# Changing a nanobody against TonB

How can a binder grip a surface where exposed hydrocarbon lies among amides and charges? This site on the energy transducer TonB from Desulfovibrio spans helix and strand, and any polar group covered there needs a partner to replace the water it loses. The structures here are models, and every effect on binding is predicted from them rather than measured.

Target sequence: MENYIHNFMETVRQYWAFASPQGESMACTIDVDVSPDGEIVAYKLIKSSGNKYFDNSALNALVRTQRSGVRLPPPEPLPKGLTIIFNLPKSSRR

Starting nanobody: QVQLVESGGGLVQAGGSLRLSCAASGRTDDIFAMGWFRQAPGKEREIVGAIFSLDDITYYADSVRGRVTISRDYAQNTVYLQMNSLKPEDTAVYYCAAGDIGKRLSLKSAEDWDYWGQGTQVTVSS

Structure prediction before any mutation:
Amino acid sequence: MENYIHNFMETVRQYWAFASPQGESMACTIDVDVSPDGEIVAYKLIKSSGNKYFDNSALNALVRTQRSGVRLPPPEPLPKGLTIIFNLPKSSRR
Amino acid sequence: QVQLVESGGGLVQAGGSLRLSCAASGRTDDIFAMGWFRQAPGKEREIVGAIFSLDDITYYADSVRGRVTISRDYAQNTVYLQMNSLKPEDTAVYYCAAGDIGKRLSLKSAEDWDYWGQGTQVTVSS
């Protein structure tokens, strides 16, 4: 399970584009529903970063992952989905 | 509250084109997604496509992929659904919907969308 969550985050991060001009620390939390065959089904912002553009960028990363057709089957059922924290990296070059 | 008003429906011959409009008003600042659903007689509402805030990412259902385009006019707070190569099977009431950034969204589940327009009829004749 821990390896799955790590791989899931690395995949979603490939679709995430946001950079703070001053390297500000920001984070938001999103609940994500994943089907047994590994499709993203739904998402919900459960904790805002306080920055609407940051929050929107994180949700857009999930939308892009969903639209890409990438399938990340979980090793066991996820009836409660995943709780994901999107953190701004210290020196974003993406 | 957000109000959504559709326009542009009508009668069109098979193979024809039609452009639907959805004007949004009210508290639109927190809208994450705007989308189009349709409901044919005796069927449940189904997603046609959606457009997402910030980057204008689009999604299209398989049944219409390649035949529709969703676009946005930010100055008018309006989303468009351009439909081409229309078939009699596209006959339905078309609804505009919007999803709030703070709420759960599942693209294919109408119950997860927070705001709805009144609908506009599209009829495609042979």

Numbering runs sequentially along each chain, without an antibody scheme. Each mutant is made from, and compared with, the incumbent, the best design so far. Changes always refer to the binder.

1. Would Asp30Asn + Ile57Phe + Leu107Tyr be expected to bind less well than the starting design? Yes, much weaker binding is predicted. In the incumbent, Asp30 in CDR1 pairs with target Lys52, Ile57 in CDR2 rests against target Asn60, Arg64 and Arg67, and Leu107 in CDR3 meets target Gln66. The mutant has no reliable pose, so lost charge and added bulk are only possible causes.

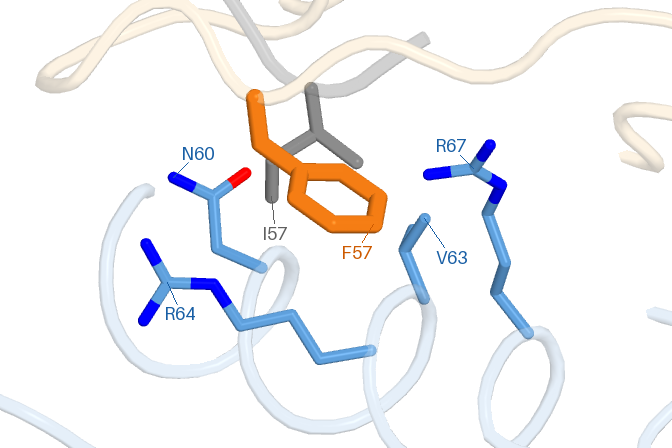
Ile57Phe beside target Asn60, Val63, Arg64 and Arg67, with the old side chain gray, the new one orange and target residues blue. These views use one predicted model apiece and draw its polar contacts as dashes; the text counts only contacts that most of the models share.

2. Imagine a version differing only by Ile101Ala + Gly102Ser + Lys103Gln. How would its affinity compare? It is predicted to be far lower. In CDR3, Ala101 gains a backbone hydrogen bond with target Leu45 but gives up isoleucine's contact with target Asn56 and Leu59, while positions 102 and 103 remain peripheral. Lost nonpolar contact may matter, as may the hydrogen bonds lost by binder Ser53, Asp55 and Ser106.

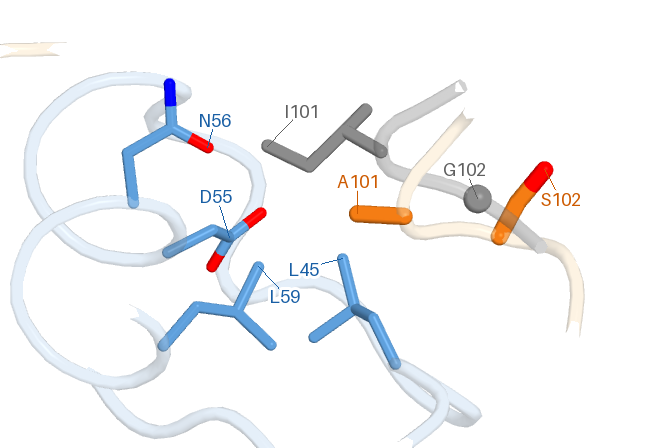
Ile101Ala + Gly102Ser near target Leu45, Asp55, Asn56 and Leu59.

3. Is it true that Ile57Tyr + Lys103Arg would leave binding unaffected? No, predicted binding drops sharply. Of isoleucine's target partners, Tyr57 keeps only Arg67, and binder Ser53 loses its backbone hydrogen bonds to target Asn56 and Asn60. Position 103 still only grazes the target, which suggests that the ring unsettles CDR2.

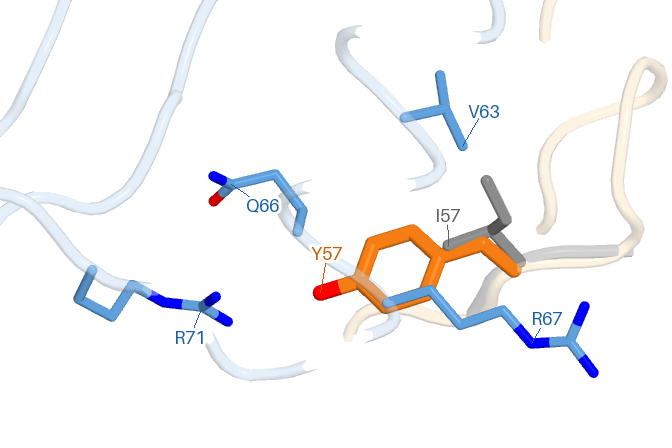
Ile57Tyr near target Val63, Gln66, Arg67 and Arg71, with the old binder laid onto the new pose.

4. Would weaker binding be predicted for Thr58Leu + Lys103Arg? Yes, it is expected to weaken. Position 58 in CDR2 bonds to target Arg67 through its backbone, which leucine preserves, and Arg103 stays peripheral. Binder Arg104 loses contact with target Ala42, but the contacts offer no clear explanation.

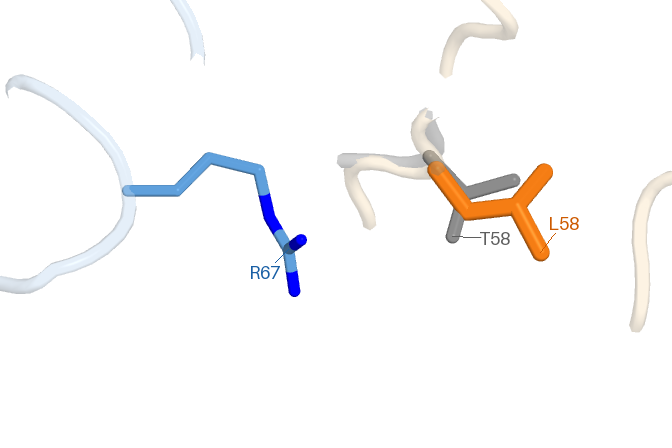
Thr58Leu beside target Arg67.

5. Suppose the only changes are Asp55Gly + Ile57Val. How would affinity compare? The prediction is lower affinity. Glycine in CDR2 forfeits aspartate's salt bridge with target Arg64 and hydrogen bond to target Asn60, while Val57 trades target Arg67 for Val63. Removing the acid is the likelier cause, though it is not tested alone.

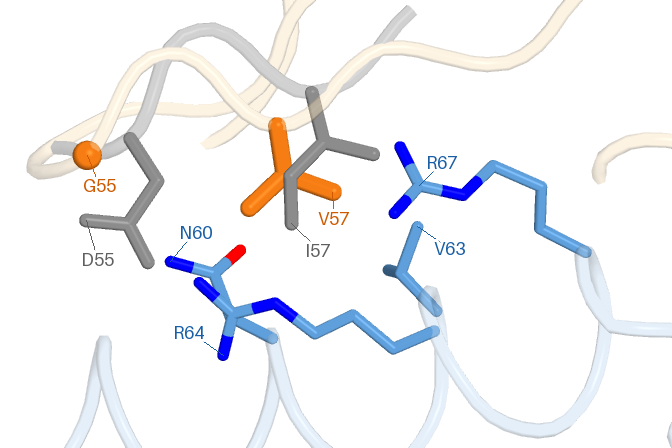
Ile57Val + Asp55Gly near target Asn60, Val63, Arg64 and Arg67.

6. Is it true that Asp55Glu + Asp114Gln would make no difference? No, predicted binding rises, and this mutant becomes the incumbent. The longer Glu55 keeps the salt bridge with target Arg64 and lies against target Asn60 instead of hydrogen bonding to it. Position 114 in CDR3 has no lasting target contact before or after. Binder Ile101 newly reaches target Leu45, but the source of the gain is unclear.

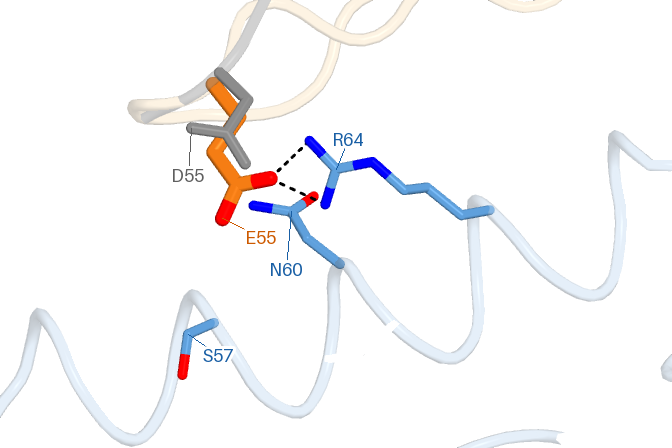
Asp55Glu near target Ser57, Asn60 and Arg64.

7. Would Phe32Tyr + Ser106Asn be expected to bind less well? No, better binding is predicted, and both changes are carried forward. In CDR1, Tyr32 keeps the ring against target Leu59 and Val63 and adds hydrogen bonds to target Asn60 and the backbone of Leu59 and Asn60. In CDR3, Asn106 replaces serine's hydrogen bond to the target Val41 backbone with simple contact. A hydroxyl finding partners beside a nonpolar patch plausibly explains the gain, though the changes are not separated.

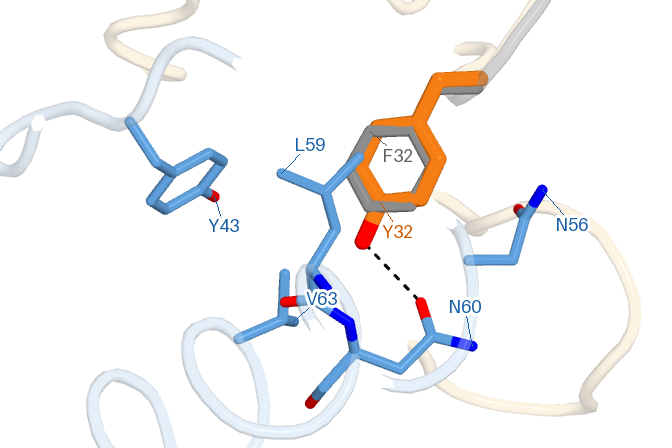
Phe32Tyr among target Tyr43, Asn56, Leu59, Asn60 and Val63.

8. Imagine the incumbent with Asp29Phe + Arg104Leu. How would its affinity compare? It is modeled as far lower, with no dependable pose. Asp29 in CDR1 has no stable target contact in the incumbent, whereas Arg104 in CDR3 pairs with target Asp33 and lies along target Ala42 and Lys44. Leucine cannot supply that charge, a likely reason for the loss.

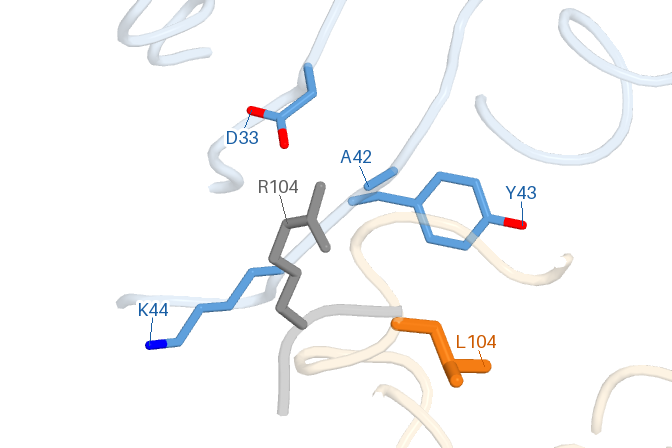
Arg104Leu near target Asp33, Ala42, Tyr43 and Lys44, with the mutant laid onto the earlier design's pose.

9. Is it true that Ser53Arg + Gly102Arg would leave binding as it is? No, a large drop is predicted. Arg53 in CDR2 retains the backbone bond to target Asn60 and adds contact with target Asn56, while Arg102 only brushes the target. Binder Tyr32 loses its bond to the target Leu59 backbone, and binder Glu55 the bond it had formed to target Asn60. Long cations may be awkward on a site already rich in lysine and arginine.

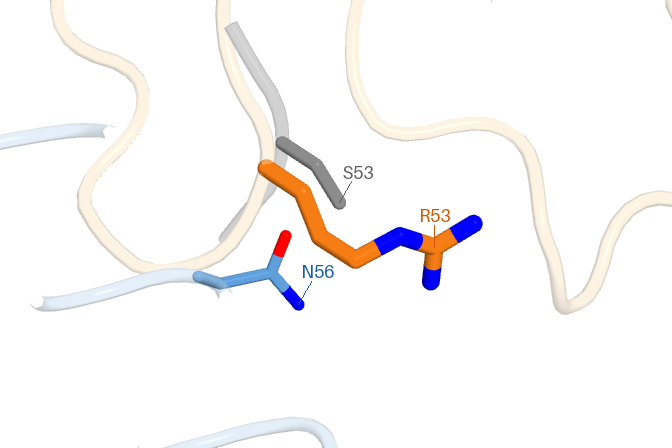
Ser53Arg beside target Asn56.

10. Would Ile57Trp + Leu107Met be predicted to bind less well? Yes, weaker binding is expected. Tryptophan meets target Asn60 and Arg64 just as isoleucine does, and position 107 stays at the fringe, near target Tyr43 and Gln66. The larger ring finds no new partner, but the contacts do not account for the decline.

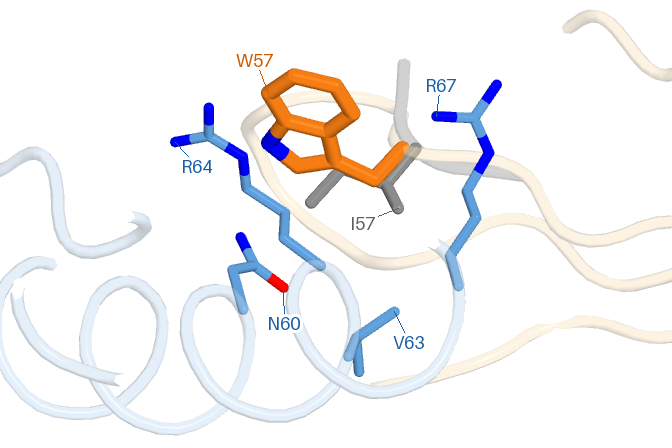
Ile57Trp near target Asn60, Val63, Arg64 and Arg67.

11. Consider a version with Leu54Gly + Glu55Asp + Ile101Leu. How would its affinity compare? It is predicted to be higher, making this the incumbent. Gly54 in CDR2 sheds leucine's contact with target Tyr53 and Asn56. Asp55 keeps target Arg64 but loses the Asn60 hydrogen bond, and Leu101 keeps target Leu45 but loses Leu59. Meanwhile, binder Asp29 and Asp30 regain their hold on target Lys52, and binder Ile57 reaches target Val63. The loops may sit better overall, though no single change can be credited.

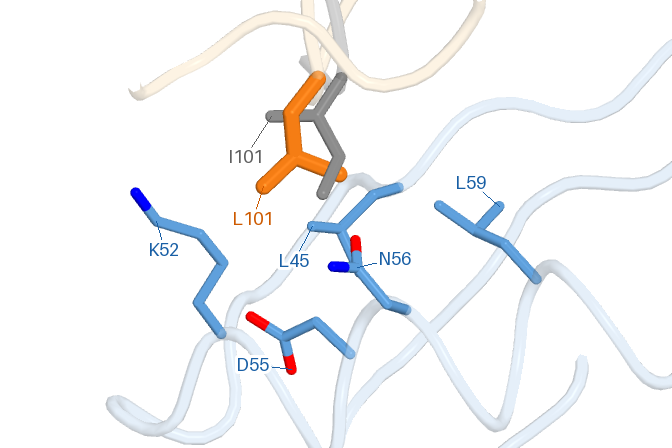
Ile101Leu near target Leu45, Lys52, Asp55, Asn56 and Leu59.

12. Is it true that Arg104Lys + Leu107Trp would leave binding unaffected? No, computed binding falls. Lysine preserves the salt bridge with target Asp33 and the contact with target Ala42 and Lys44, while Trp107, like leucine, only skims the surface. Arginine's broader charged group may suit the site better, but the contacts leave this unresolved.

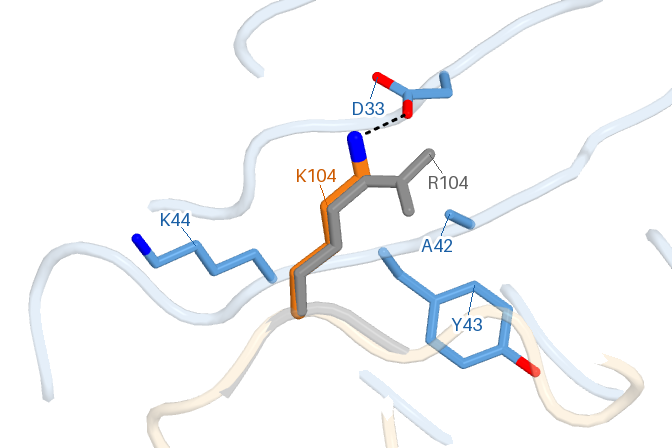
Arg104Lys beside target Asp33, Ala42, Tyr43 and Lys44.

13. Would weaker binding be expected from Ile57Lys + Leu107Gly? Yes, far weaker binding is predicted, and no trustworthy pose emerges. In the incumbent, Ile57 nestles against target Asn60, Val63 and Arg64, so lysine would bring positive charge beside an arginine. Glycine removes only a glancing contact, though it could also loosen CDR3.

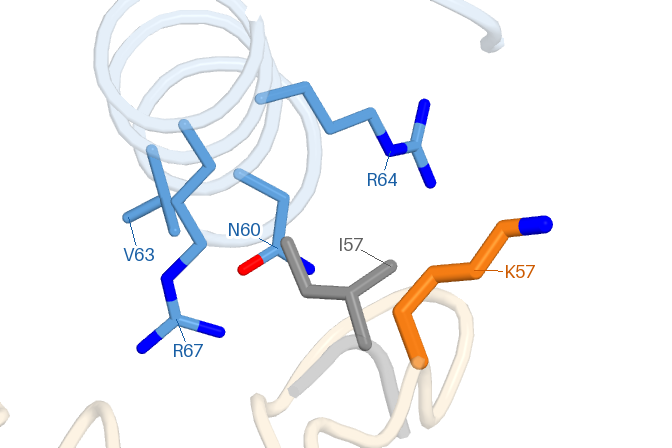
Ile57Lys near target Asn60, Val63, Arg64 and Arg67.

14. Imagine changing only Gly54Ser + Leu105Tyr. How would affinity compare? It is predicted to be much lower. Ser54 gains a hydrogen bond to target Asn56, and Tyr105 in CDR3 keeps leucine's backbone pairing and contact with target Tyr43. These contacts do not explain the loss, a reminder that an extra hydrogen bond guarantees nothing.

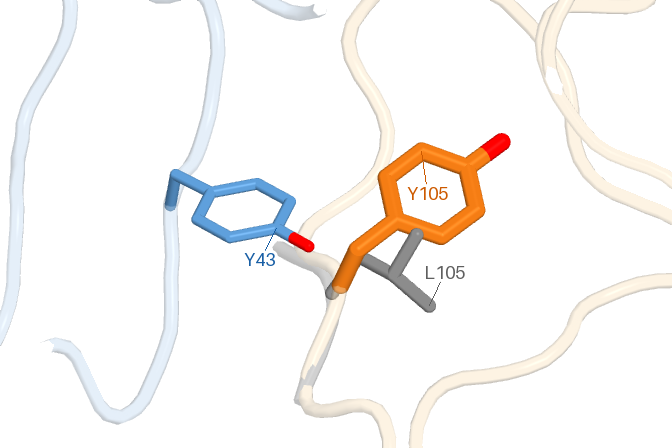
Leu105Tyr beside target Tyr43.

15. Is it true that Tyr32Asp + Thr58Gln + Leu101Gln would have no effect? No, predicted binding falls steeply, and the pose is uncertain. The changes remove the ring that covers target Asn56 and Leu59 and the leucine that meets target Leu45. Polar replacements probably suit those patches poorly. Glutamine could in principle keep position 58's backbone bond to target Arg67.

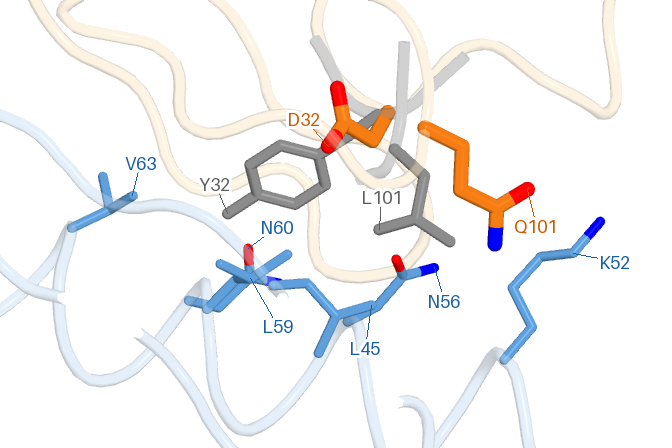
Tyr32Asp + Leu101Gln near target Leu45, Lys52, Asn56, Leu59, Asn60 and Val63, with the mutant laid onto the earlier design's pose.

16. Would Asp29Asn + Tyr32Asp + Asn106Thr be predicted to bind less well? Yes, much weaker binding is expected. Asp32 pairs with target Lys52 but abandons tyrosine's contacts with target Asn56, Leu59 and Asn60. Binder Asp30 loses its own Lys52 salt bridge, Asn29 loses the backbone bond to that lysine, and Thr106 only grazes target Val41. The new ion pair appears to be a poor trade.

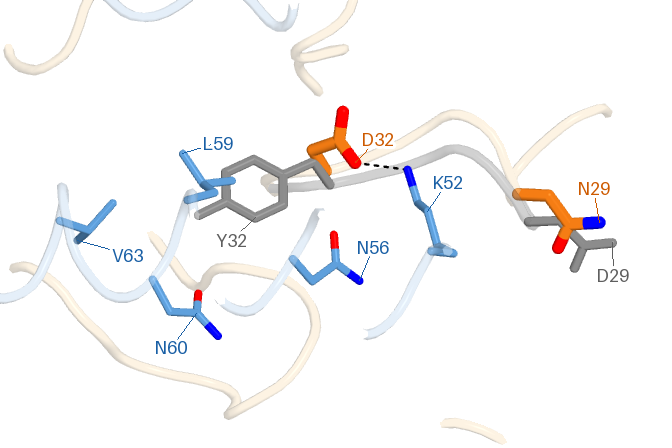
Tyr32Asp + Asp29Asn near target Lys52, Asn56, Leu59, Asn60 and Val63.

The best design overall is mutant 11, which has a confidently modeled interface and is predicted to bind far better than the start. It carries Phe32Tyr + Leu54Gly + Ile101Leu + Ser106Asn + Asp114Gln, with position 55 back to aspartate.

Final sequence: QVQLVESGGGLVQAGGSLRLSCAASGRTDDIYAMGWFRQAPGKEREIVGAIFSGDDITYYADSVRGRVTISRDYAQNTVYLQMNSLKPEDTAVYYCAAGDLGKRLNLKSAEDWQYWGQGTQVTVSS

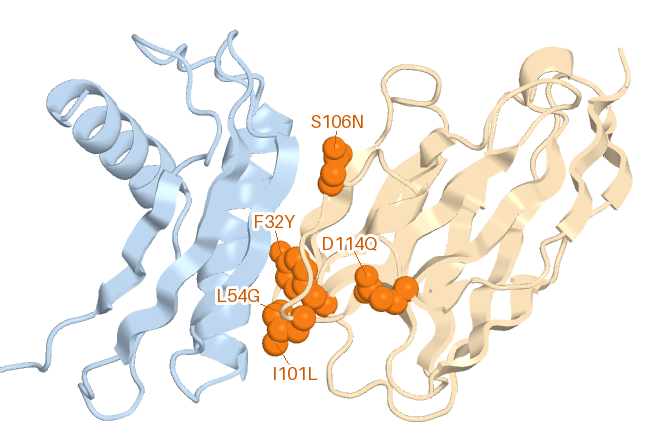
The final complex, with the target pale blue, the binder pale orange and side chains that differ from the start as orange spheres.

What does this target want from a binder? Along its helical face, the predictions favor tyrosine at binder position 32, covering target Leu59 and hydrogen bonding to Asn60, and acids at binder 30 and 55 opposite target Lys52 and Arg64. Binder Phe52 and Ile57 supply nonpolar contact with target Val63, while the backbones of binder Ser53 and Thr58 bond to target Asn60 and Arg67. Along the strands, the predictions favor arginine at binder 104 facing target Asp33, leucine at binder 101 against target Leu45, and leucine at binder 105 pairing backbones with target Tyr43.

They disfavor mutants that lose those charge pairs, put rings or lysine at binder 57, add arginines at 53 and 102, or replace the side chains at 32 and 101 with small or non-aromatic polar ones. Because every mutant combines changes, each preference for a single position remains an inference.